Designing a minibinder for a Chloroflexota ferredoxin domain protein

Let's begin with an isoleucine, a greasy side chain near the end of a helix, in a neighbourhood crowded with glutamates. It belongs to our target, a (2Fe-2S) ferredoxin domain-containing protein from a Chloroflexota bacterium. The structures and binding effects we'll discuss may look convincing, but all are computed and none is measured.

Here is the target: MAKKTKTPKIKSHHRQLFVCMDGDCASSSKAKATRKALKRGLQAARKEEGIDHALCTGMECIGVCKGGPLVVVWPDGVWYHHVDEDVAERIVEEHIIGGEPVEDYIFYRIEGAQYLPEVDEDENA

And here is the starting binder, 87 residues long: SDRYRREFLRAFEEEYRRYLKEYGSNPNYQAFYREGRELIRRARSARELFHRLARLARKYRRKDEEIQEYLRIMAIRMARVYRELRR

Predicted structure:
């Protein structure tokens, strides 16, 4: 009765960016533009540096239905509001690559994340 | 110390030469380059320099679609330099 199950595979990465795709916090088109801007920056970094900084994932409502487009950075625990394309570019350049969160657009920080130690991207490159 | 200024300039010049080789000349990239060189010369800290260079690259990306990708790459290079300097 026991069956061998095949473990899914995922590309190595240090962070995941979750974009709320629910239309309640922002229009679907705005959320899609935000996700596309994030992916463009991450893809350019992979192409230029060979580094997979983050996965960019669309998700359903996360319980906050205002101030979108919303972007959550895991495992940093940083939640961003009003992430238009310009802010999305800043998140990739300043936070993901440069290491400094875009403070003016943060509305929530999860404290005490202890499941993933902080990892310098250079150690994986 | 002015080590950060040298590191930013080196990476900035390397990427500019790579852009010229791959793309050729574009007036808006030239304007970006000229303004970026001035930012590097005048900067008072690595943090100030990085944020100003990144903002400048975003400004010019919005002005000229032909060079958007090259300026995105430049911003990535500057962010990498900044990250390395903070280690």
């Amino acid at each position: 009765m026991a069956k061998k199950t095949k473990t899914p595979k995922i590309k190595s990465h240090h962070r995941q960016l979750f974009v709320c795709m629910d239309g309640d916090c922002a229009s679907s088109s705005k959320a899609k533009a935000t996700r596309k801007a994030l992916k463009r920056g991450l893809q350019a970094a992979r192409k230029e540096e060979g580094i997979d900084h983050a996965l960019c994932t669309g998700m359903e409502c996360i319980g906050v239905c205002k101030g979108g487009p919303l972007v959550v950075v895991w495992p940093d625990g940083v939640w961003y509001h009003h992430v238009d394309e310009d802010v999305a570019e800043r998140i990739v350049e300043e936070h993901i690559i440069g290491g400094e969160p875009v403070e003016d657009y943060i509305f929530y920080r999860i404290e005490g994340a202890q499941y993933l130690p902080e990892v310098d991207e250079d150690e994986n490159a | 110390s002015d080590r950060y200024r040298r590191e930013f300039l080196r990476a900035f010049e390397e990427e500019y030469r790579r852009y010229l080789k791959e793309y050729g000349s574009n007036p808006n990239y030239q304007a970006f380059y000229r303004e970026g060189r001035e930012l590097i010369r005048r900067a008072r800290s690595a943090r100030e320099l990085f944020h100003r260079l990144a903002r400048l690259a975003r400004k010019y990306r919005r002005k000229d679609e032909e060079i958007q990708e090259y300026l995105r790459i430049m911003a990535i290079r500057m962010a990498r330099v900044y990250r390395e300097l903070r280690r």

That isoleucine is the target's Ile97. The binder lays its fourth helix across it and the target's Ala44 and Ala45, while its third helix faces an acidic stretch from Asp86 to Glu100. In each trial a script mutates the current lead, our best binder so far, and we compare the result with that lead.

Trial 1. With leucine in place of Ile73 and serine in place of Glu84, the predicted grip on the target neither tightens nor loosens. Both mutations sit in helix 4. Leucine keeps isoleucine's contact with the target's Glu48 and also reaches Ala44 and Lys47, while serine removes a negative charge near the target's Asp122. These apparent gains bring no net benefit, so we keep the starting design.

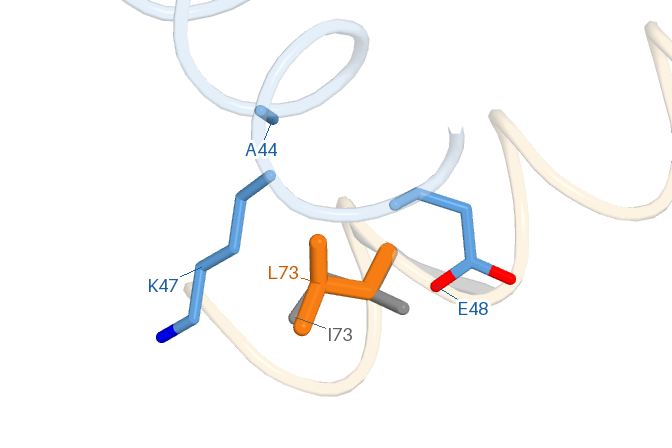
Leucine in place of Ile73 beside the target's Ala44, Lys47 and Glu48, with the old side chain gray, the new one orange and target residues blue. Each close-up shows one of several predicted models, with close polar atoms joined by dashes; the description keeps to bonds found in a majority of the models.

Trial 2. For lysine in place of Arg18 and threonine in place of Ala79, the affinity forecast is a steep decline from the current lead. In helix 1, Arg18 forms a salt bridge with the target's Glu48, which the shorter lysine hardly reaches. Threonine rests on the target's Ile97 as alanine does, but its polar, branched side chain may fit poorly there. Either could be responsible.

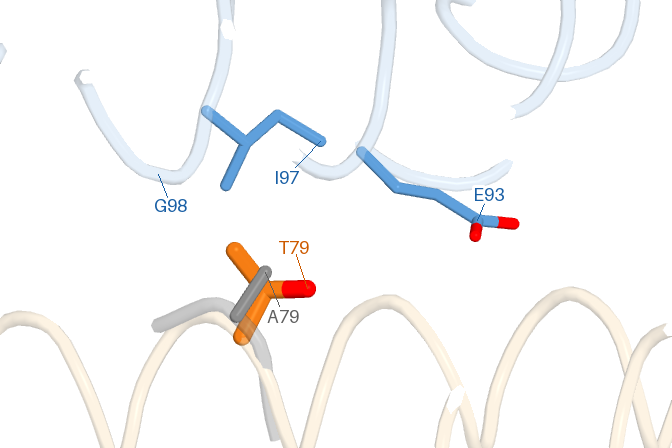
Threonine in place of Ala79, with the target's Glu93, Ile97 and Gly98.

Trial 3. Here is the call for methionine in place of Glu15 and glutamine in place of Arg87: predicted binding is up. Glu15, in helix 1, puts a negative charge near the target's Glu48; methionine is neutral and only grazes it. At the binder's tip, glutamine gives up arginine's salt bridges to the target's Asp120 and Asp122. Relief of repulsion is a plausible explanation, though we can't separate the mutations. Both go forward into the current lead.

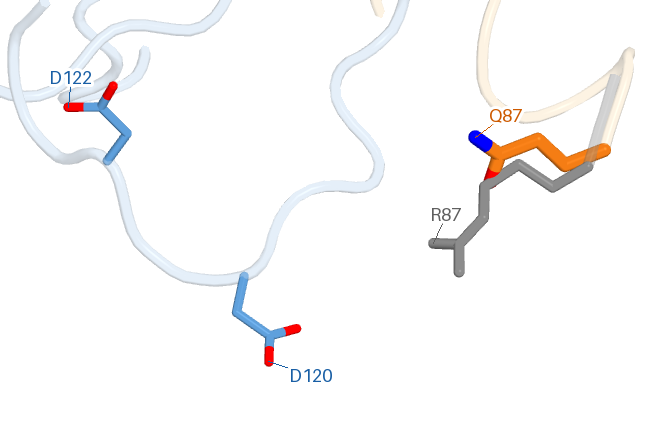
Glutamine in place of Arg87, with the target's Asp120 and Asp122.

Trial 4. With tyrosine in place of Arg58 and glutamate in place of Ile76, the modelled grip loosens drastically. No reliable bound arrangement emerges, so we have only the old contacts to reason from. Arg58, in helix 3, pairs with the target's Glu93 and Glu94. Ile76, in helix 4, lies against its Ala44, Ala45 and Ile97. Burying a negative charge on that greasy patch, among glutamates, is probably costly, and the tyrosine may add to the trouble.

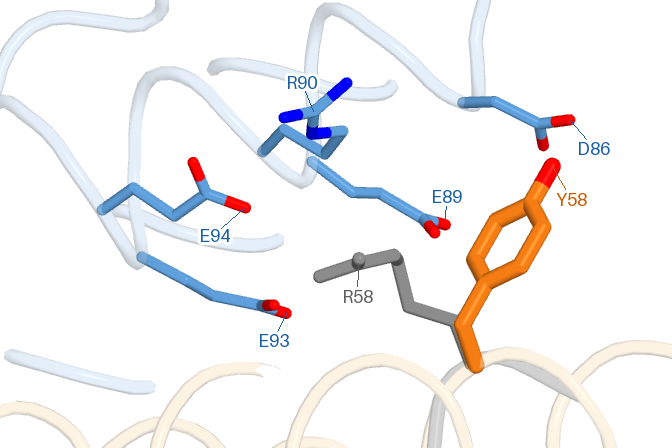
Tyrosine in place of Arg58, laid onto the earlier design's pose, with the target's Asp86, Glu89, Arg90, Glu93 and Glu94.

Trial 5. For arginine in place of Ala54 and tyrosine in place of Arg72, the affinity forecast is an improvement over the current lead. In helix 3, alanine scarcely meets the target's Glu93, whereas arginine bridges to Glu93 and Glu94, despite lying against Arg90. The binder's Arg58 now leans on the target's Asp86. In helix 4, tyrosine removes a positive charge beside the target's Arg40, rests against that residue and hydrogen-bonds to Glu89. Both mutations seem to match the local charges better, and both join the current lead.

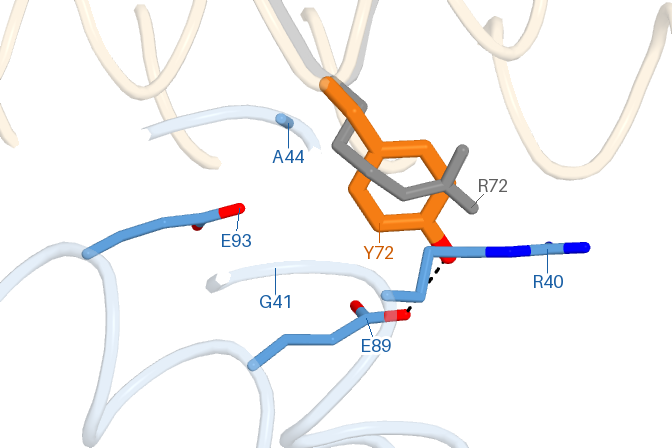
Tyrosine in place of Arg72, with the target's Arg40, Gly41, Ala44, Glu89 and Glu93.

Trial 6. The call for leucine in place of Gln68 and phenylalanine in place of Arg80 is that predicted binding is sharply down. Both sit in helix 4. Leucine cannot make glutamine's hydrogen bond to the target's Arg40. Phenylalanine touches the target's Glu49, His53 and Ile97, but forfeits arginine's salt bridge to Glu49. Greasy contact appears to be a poor substitute for these polar links.

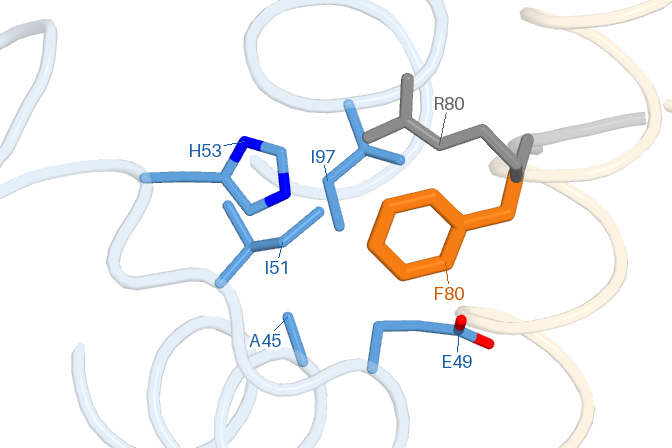
Phenylalanine in place of Arg80, with the target's Ala45, Glu49, His53 and Ile97.

Trial 7. With asparagine in place of Tyr72 and valine in place of Arg80, the computed grip loosens greatly. Asparagine loses tyrosine's contacts with the target's Arg40 and Glu89 and merely brushes Ala44. Valine touches the target's Glu49 without a salt bridge and leaves Ile97. Both side chains are probably too short for these gaps.

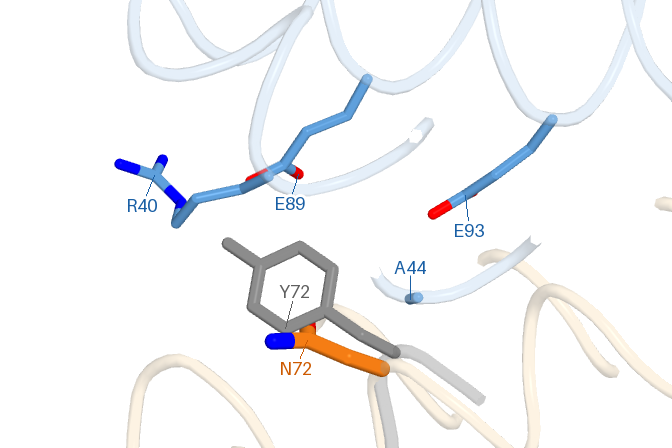
Asparagine in place of Tyr72, with the target's Arg40, Ala44, Glu89 and Glu93.

Trial 8. For glutamine in place of Met15 and methionine in place of Arg83, the affinity forecast is a severe decline. The variant finds no convincing placement on the target. Met15 has little contact to lose, but Arg83, in helix 4, hydrogen-bonds to the backbone of the target's Ile96 and Ile97. Helix ends expose carbonyl oxygens that arginine can satisfy and methionine cannot, so this mutation is the likelier cause.

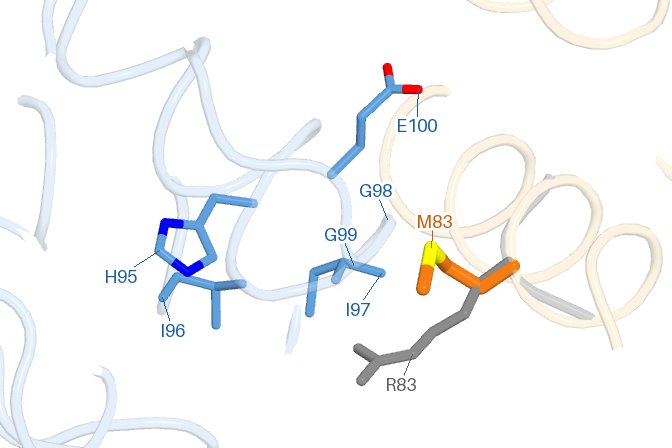
Methionine in place of Arg83, laid onto the earlier design's pose, with the target's His95 through Glu100.

Trial 9. Here is the call for methionine in place of Gln68 and aspartate in place of Arg77: modelled binding is far down. The hydrogen bond to the target's Arg40 and the salt bridge to its Glu48 both vanish, neither new residue holds a contact, and the binder shifts position. Aspartate in helix 4 may well be repelled by the glutamate that arginine attracts.

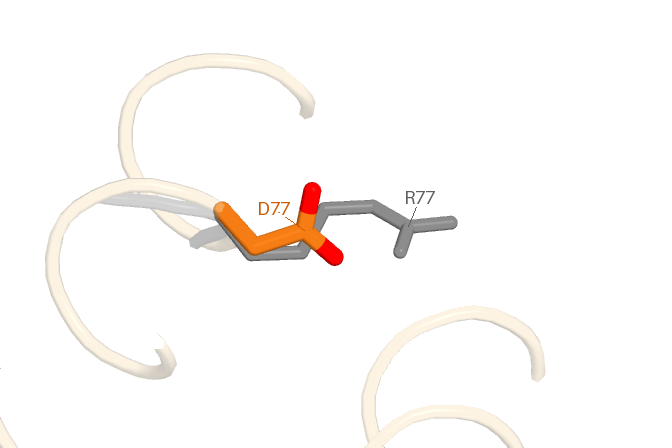
Aspartate in place of Arg77, with the old binder laid onto the new pose and no target residue near enough to draw.

Trial 10. With glutamine in place of His51 and histidine in place of Arg77, the predicted grip loosens a great deal. In helix 3, His51 lies against the target's Glu94 and hydrogen-bonds to Glu100; glutamine offers only a hydrogen bond to Glu94. At position 77, histidine hydrogen-bonds to the target's Glu48 but is mostly uncharged. Losing that salt bridge is a suspect again, though so is losing the ring at 51.

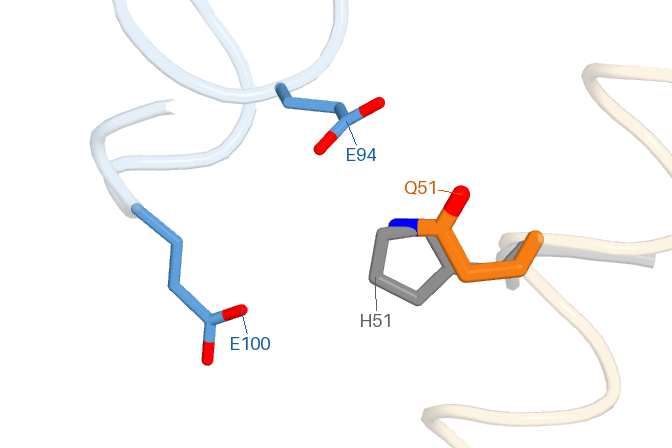
Glutamine in place of His51, with the target's Glu94 and Glu100.

Trial 11. For histidine in place of Arg47 and glycine in place of Arg58, the affinity forecast shows no real departure from the current lead. Helix 3 gives up salt bridges to the target's Glu100 and Asp86, and little replaces them. Those pairings appear dispensable here, perhaps because water competes well for exposed charges. The current lead stays as it is.

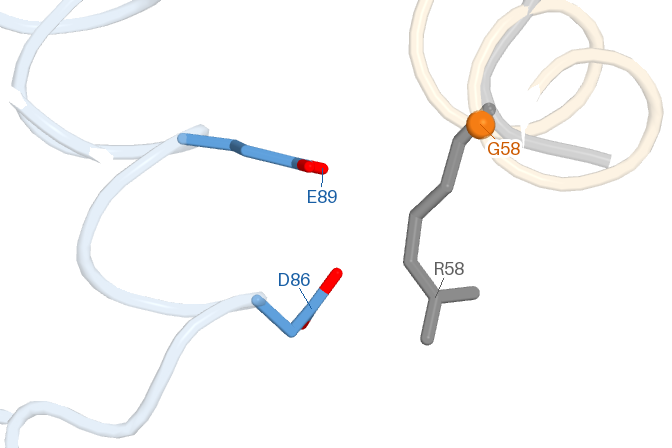
Glycine in place of Arg58, with the target's Asp86 and Glu89.

Trial 12. The call for glutamine in place of Arg80 and serine in place of Arg86 is that predicted binding is down. Glutamine turns the salt bridge with the target's Glu49 into a neutral hydrogen bond and no longer touches Ile97. At the end of helix 4, serine loses arginine's hydrogen bond to the backbone of the target's Gly98. Reach and charge may matter at either position.

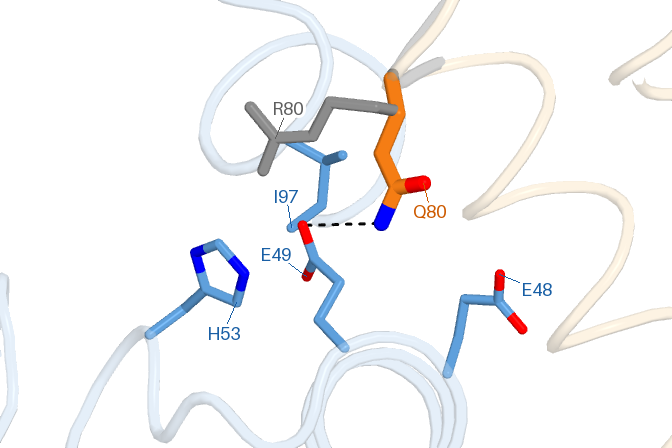
Glutamine in place of Arg80, with the target's Glu48, Glu49, His53 and Ile97.

Trial 13. With serine in place of Arg54 and phenylalanine in place of Arg86, the modelled grip loosens. Serine gives up the salt bridges to the target's Glu93 and Glu94, and the binder's Arg58 returns toward Glu93, apparently without making up the loss. Phenylalanine, like serine in trial 12, drops the link to the target's Gly98, so position 86 may share the blame.

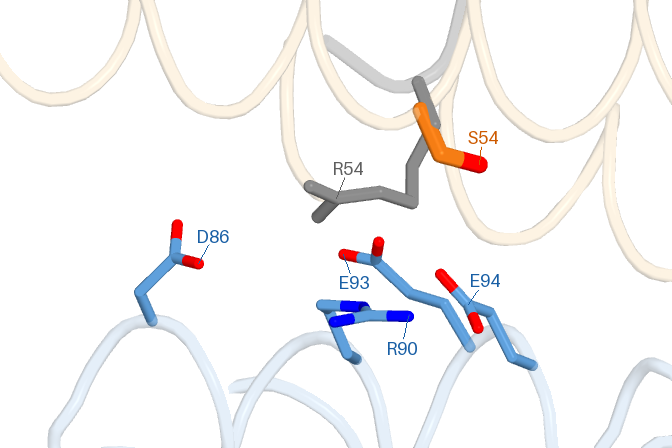
Serine in place of Arg54, with the target's Asp86, Arg90, Glu93 and Glu94.

Trial 14. For asparagine in place of Arg47 and lysine in place of Ile76, the affinity forecast is a very large decline. No trustworthy complex forms in the model. Arg47's bridge to the target's Glu100 looked expendable in trial 11, which points us toward position 76. With trial 4, this suggests that the target's Ala44, Ala45 and Ile97 reject a charge of either sign.

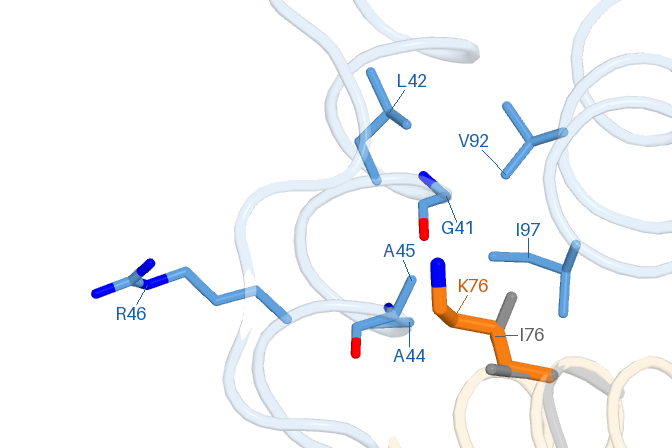
Lysine in place of Ile76, laid onto the earlier design's pose, with target residues including Gly41, Ala44, Ala45, Val92 and Ile97.

Trial 15. Here is the call for valine in place of Gln68 and valine in place of Ile76: computed binding is down. At 68, the hydrogen bond to the target's Arg40 disappears. At 76, valine meets the same target residues as isoleucine, though with one carbon fewer it may fill the space less well. Unlike the charged replacements, it leaves us with a modelled interface.

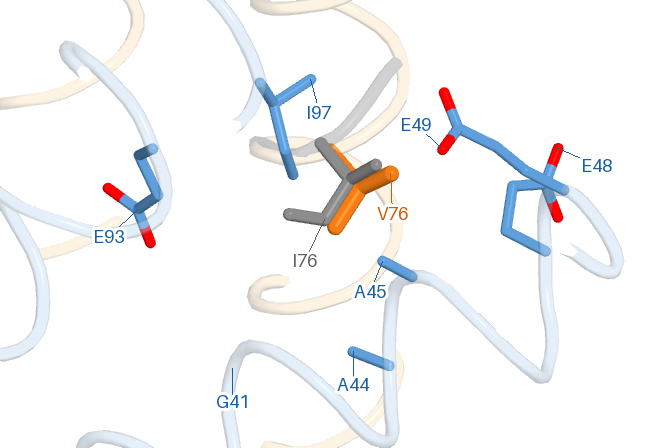
Valine in place of Ile76, with target residues including Ala44, Ala45, Glu48, Glu49 and Ile97.

Trial 16. With tyrosine in place of Phe50 and asparagine in place of Arg61, the predicted grip loosens. Both are in helix 3. Tyrosine rests on the target's Glu94 as phenylalanine does, but asparagine loses the salt bridges to its Glu89 and Glu93. The binder's His51 also parts from the target's Glu94 and Glu100, so the cost may be spread along this helix.

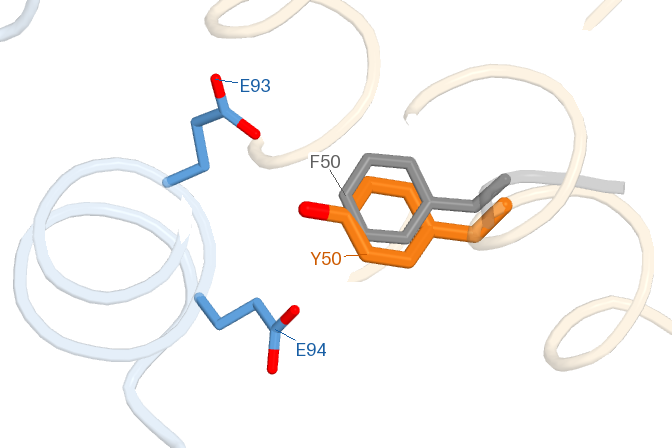
Tyrosine in place of Phe50, with the target's Glu93 and Glu94.

Trial 17. For lysine in place of Arg54 and aspartate in place of Gln68, the affinity forecast is a steep decline. Lysine keeps the bridges to the target's Glu93 and Glu94, and aspartate turns the hydrogen bond with its Arg40 into a salt bridge. Nearby, the binder's Glu69 switches from the target's Lys47 to Arg40, and the binder's Arg61 lets go of Glu93. These contacts don't readily explain so large a drop.

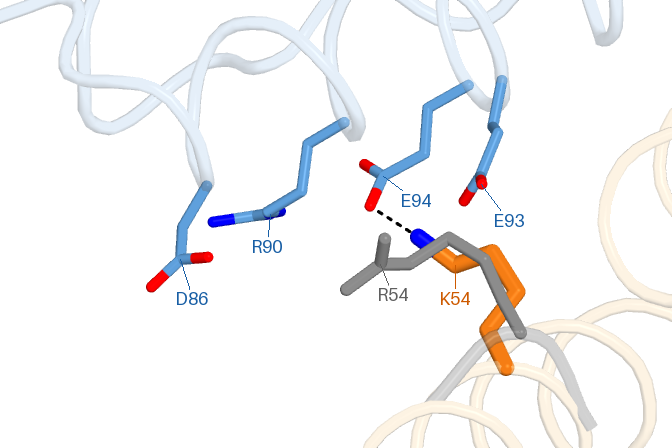
Lysine in place of Arg54, with the target's Asp86, Arg90, Glu93 and Glu94.

Trial 18. The call for glutamate in place of Arg54 and aspartate in place of Arg58 is that predicted binding is drastically down. The model offers no dependable docking. The arginines pair with the target's Glu93, Glu94 and Asp86, so their replacements would set acid against acid. Repulsion is the natural inference, since the variant that simply removes the charge at 58 holds level.

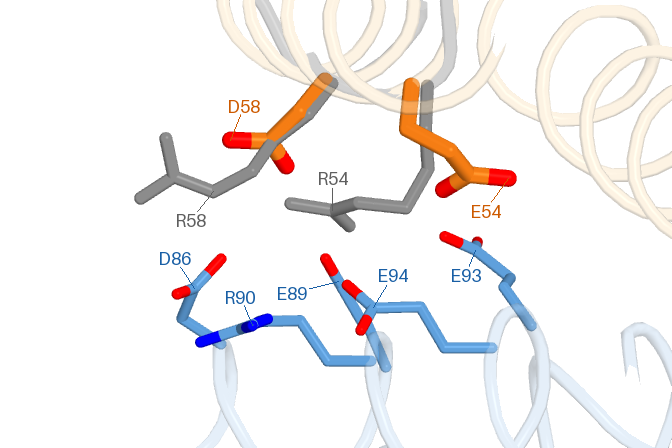
Glutamate in place of Arg54 and aspartate in place of Arg58, laid onto the earlier design's pose, with the target's Asp86, Glu89, Arg90, Glu93 and Glu94.

Our best design, then, comes from trial 5 and carries Met15, Arg54, Tyr72 and Gln87. It is predicted to bind far better than the start, with a confidently modelled interface.

Here is its sequence: SDRYRREFLRAFEEMYRRYLKEYGSNPNYQAFYREGRELIRRARSARELFHRLRRLARKYRRKDEEIQEYLYIMAIRMARVYRELRQ

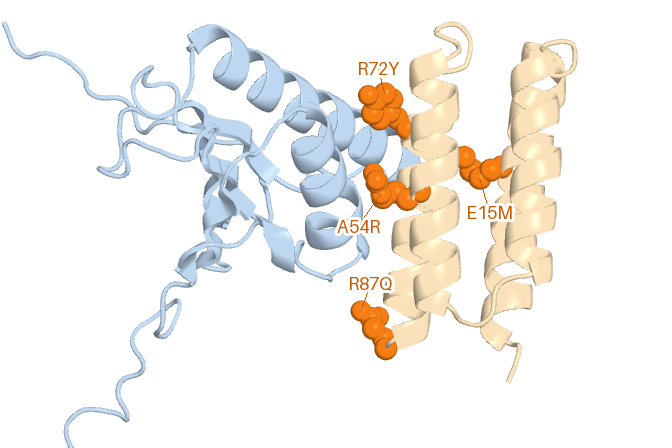
The whole final complex, with the target pale blue, the binder pale orange and side chains that differ from the start as orange spheres.

So what does this target want? Because mutations come in pairs, each assignment is an inference. At the centre, the predictions favor a hydrophobic isoleucine at binder position 76, against the target's Ala44, Ala45 and Ile97, with a small alanine at 79 alongside.

Around that patch, they favor long, positive side chains: the binder's Arg54 and Arg61 for the target's Glu89, Glu93 and Glu94, its Arg18 and Arg77 for Glu48, and its Arg80 for Glu49. They also favor the binder's Arg83 and Arg86 against the target's backbone from Ile96 to Gly98, and His51 beside its Glu94 and Glu100. Near the target's Arg40, neutral hydrogen-bonding partners do best, namely Tyr72 and Gln68. Binder positions 47, 58, 73, 84 and 87 appear to allow some freedom.

What the predictions disfavor is a charge at binder position 76, acids facing the target's acids, and shorter or greasier substitutes for the arginines that reach its glutamates and backbone.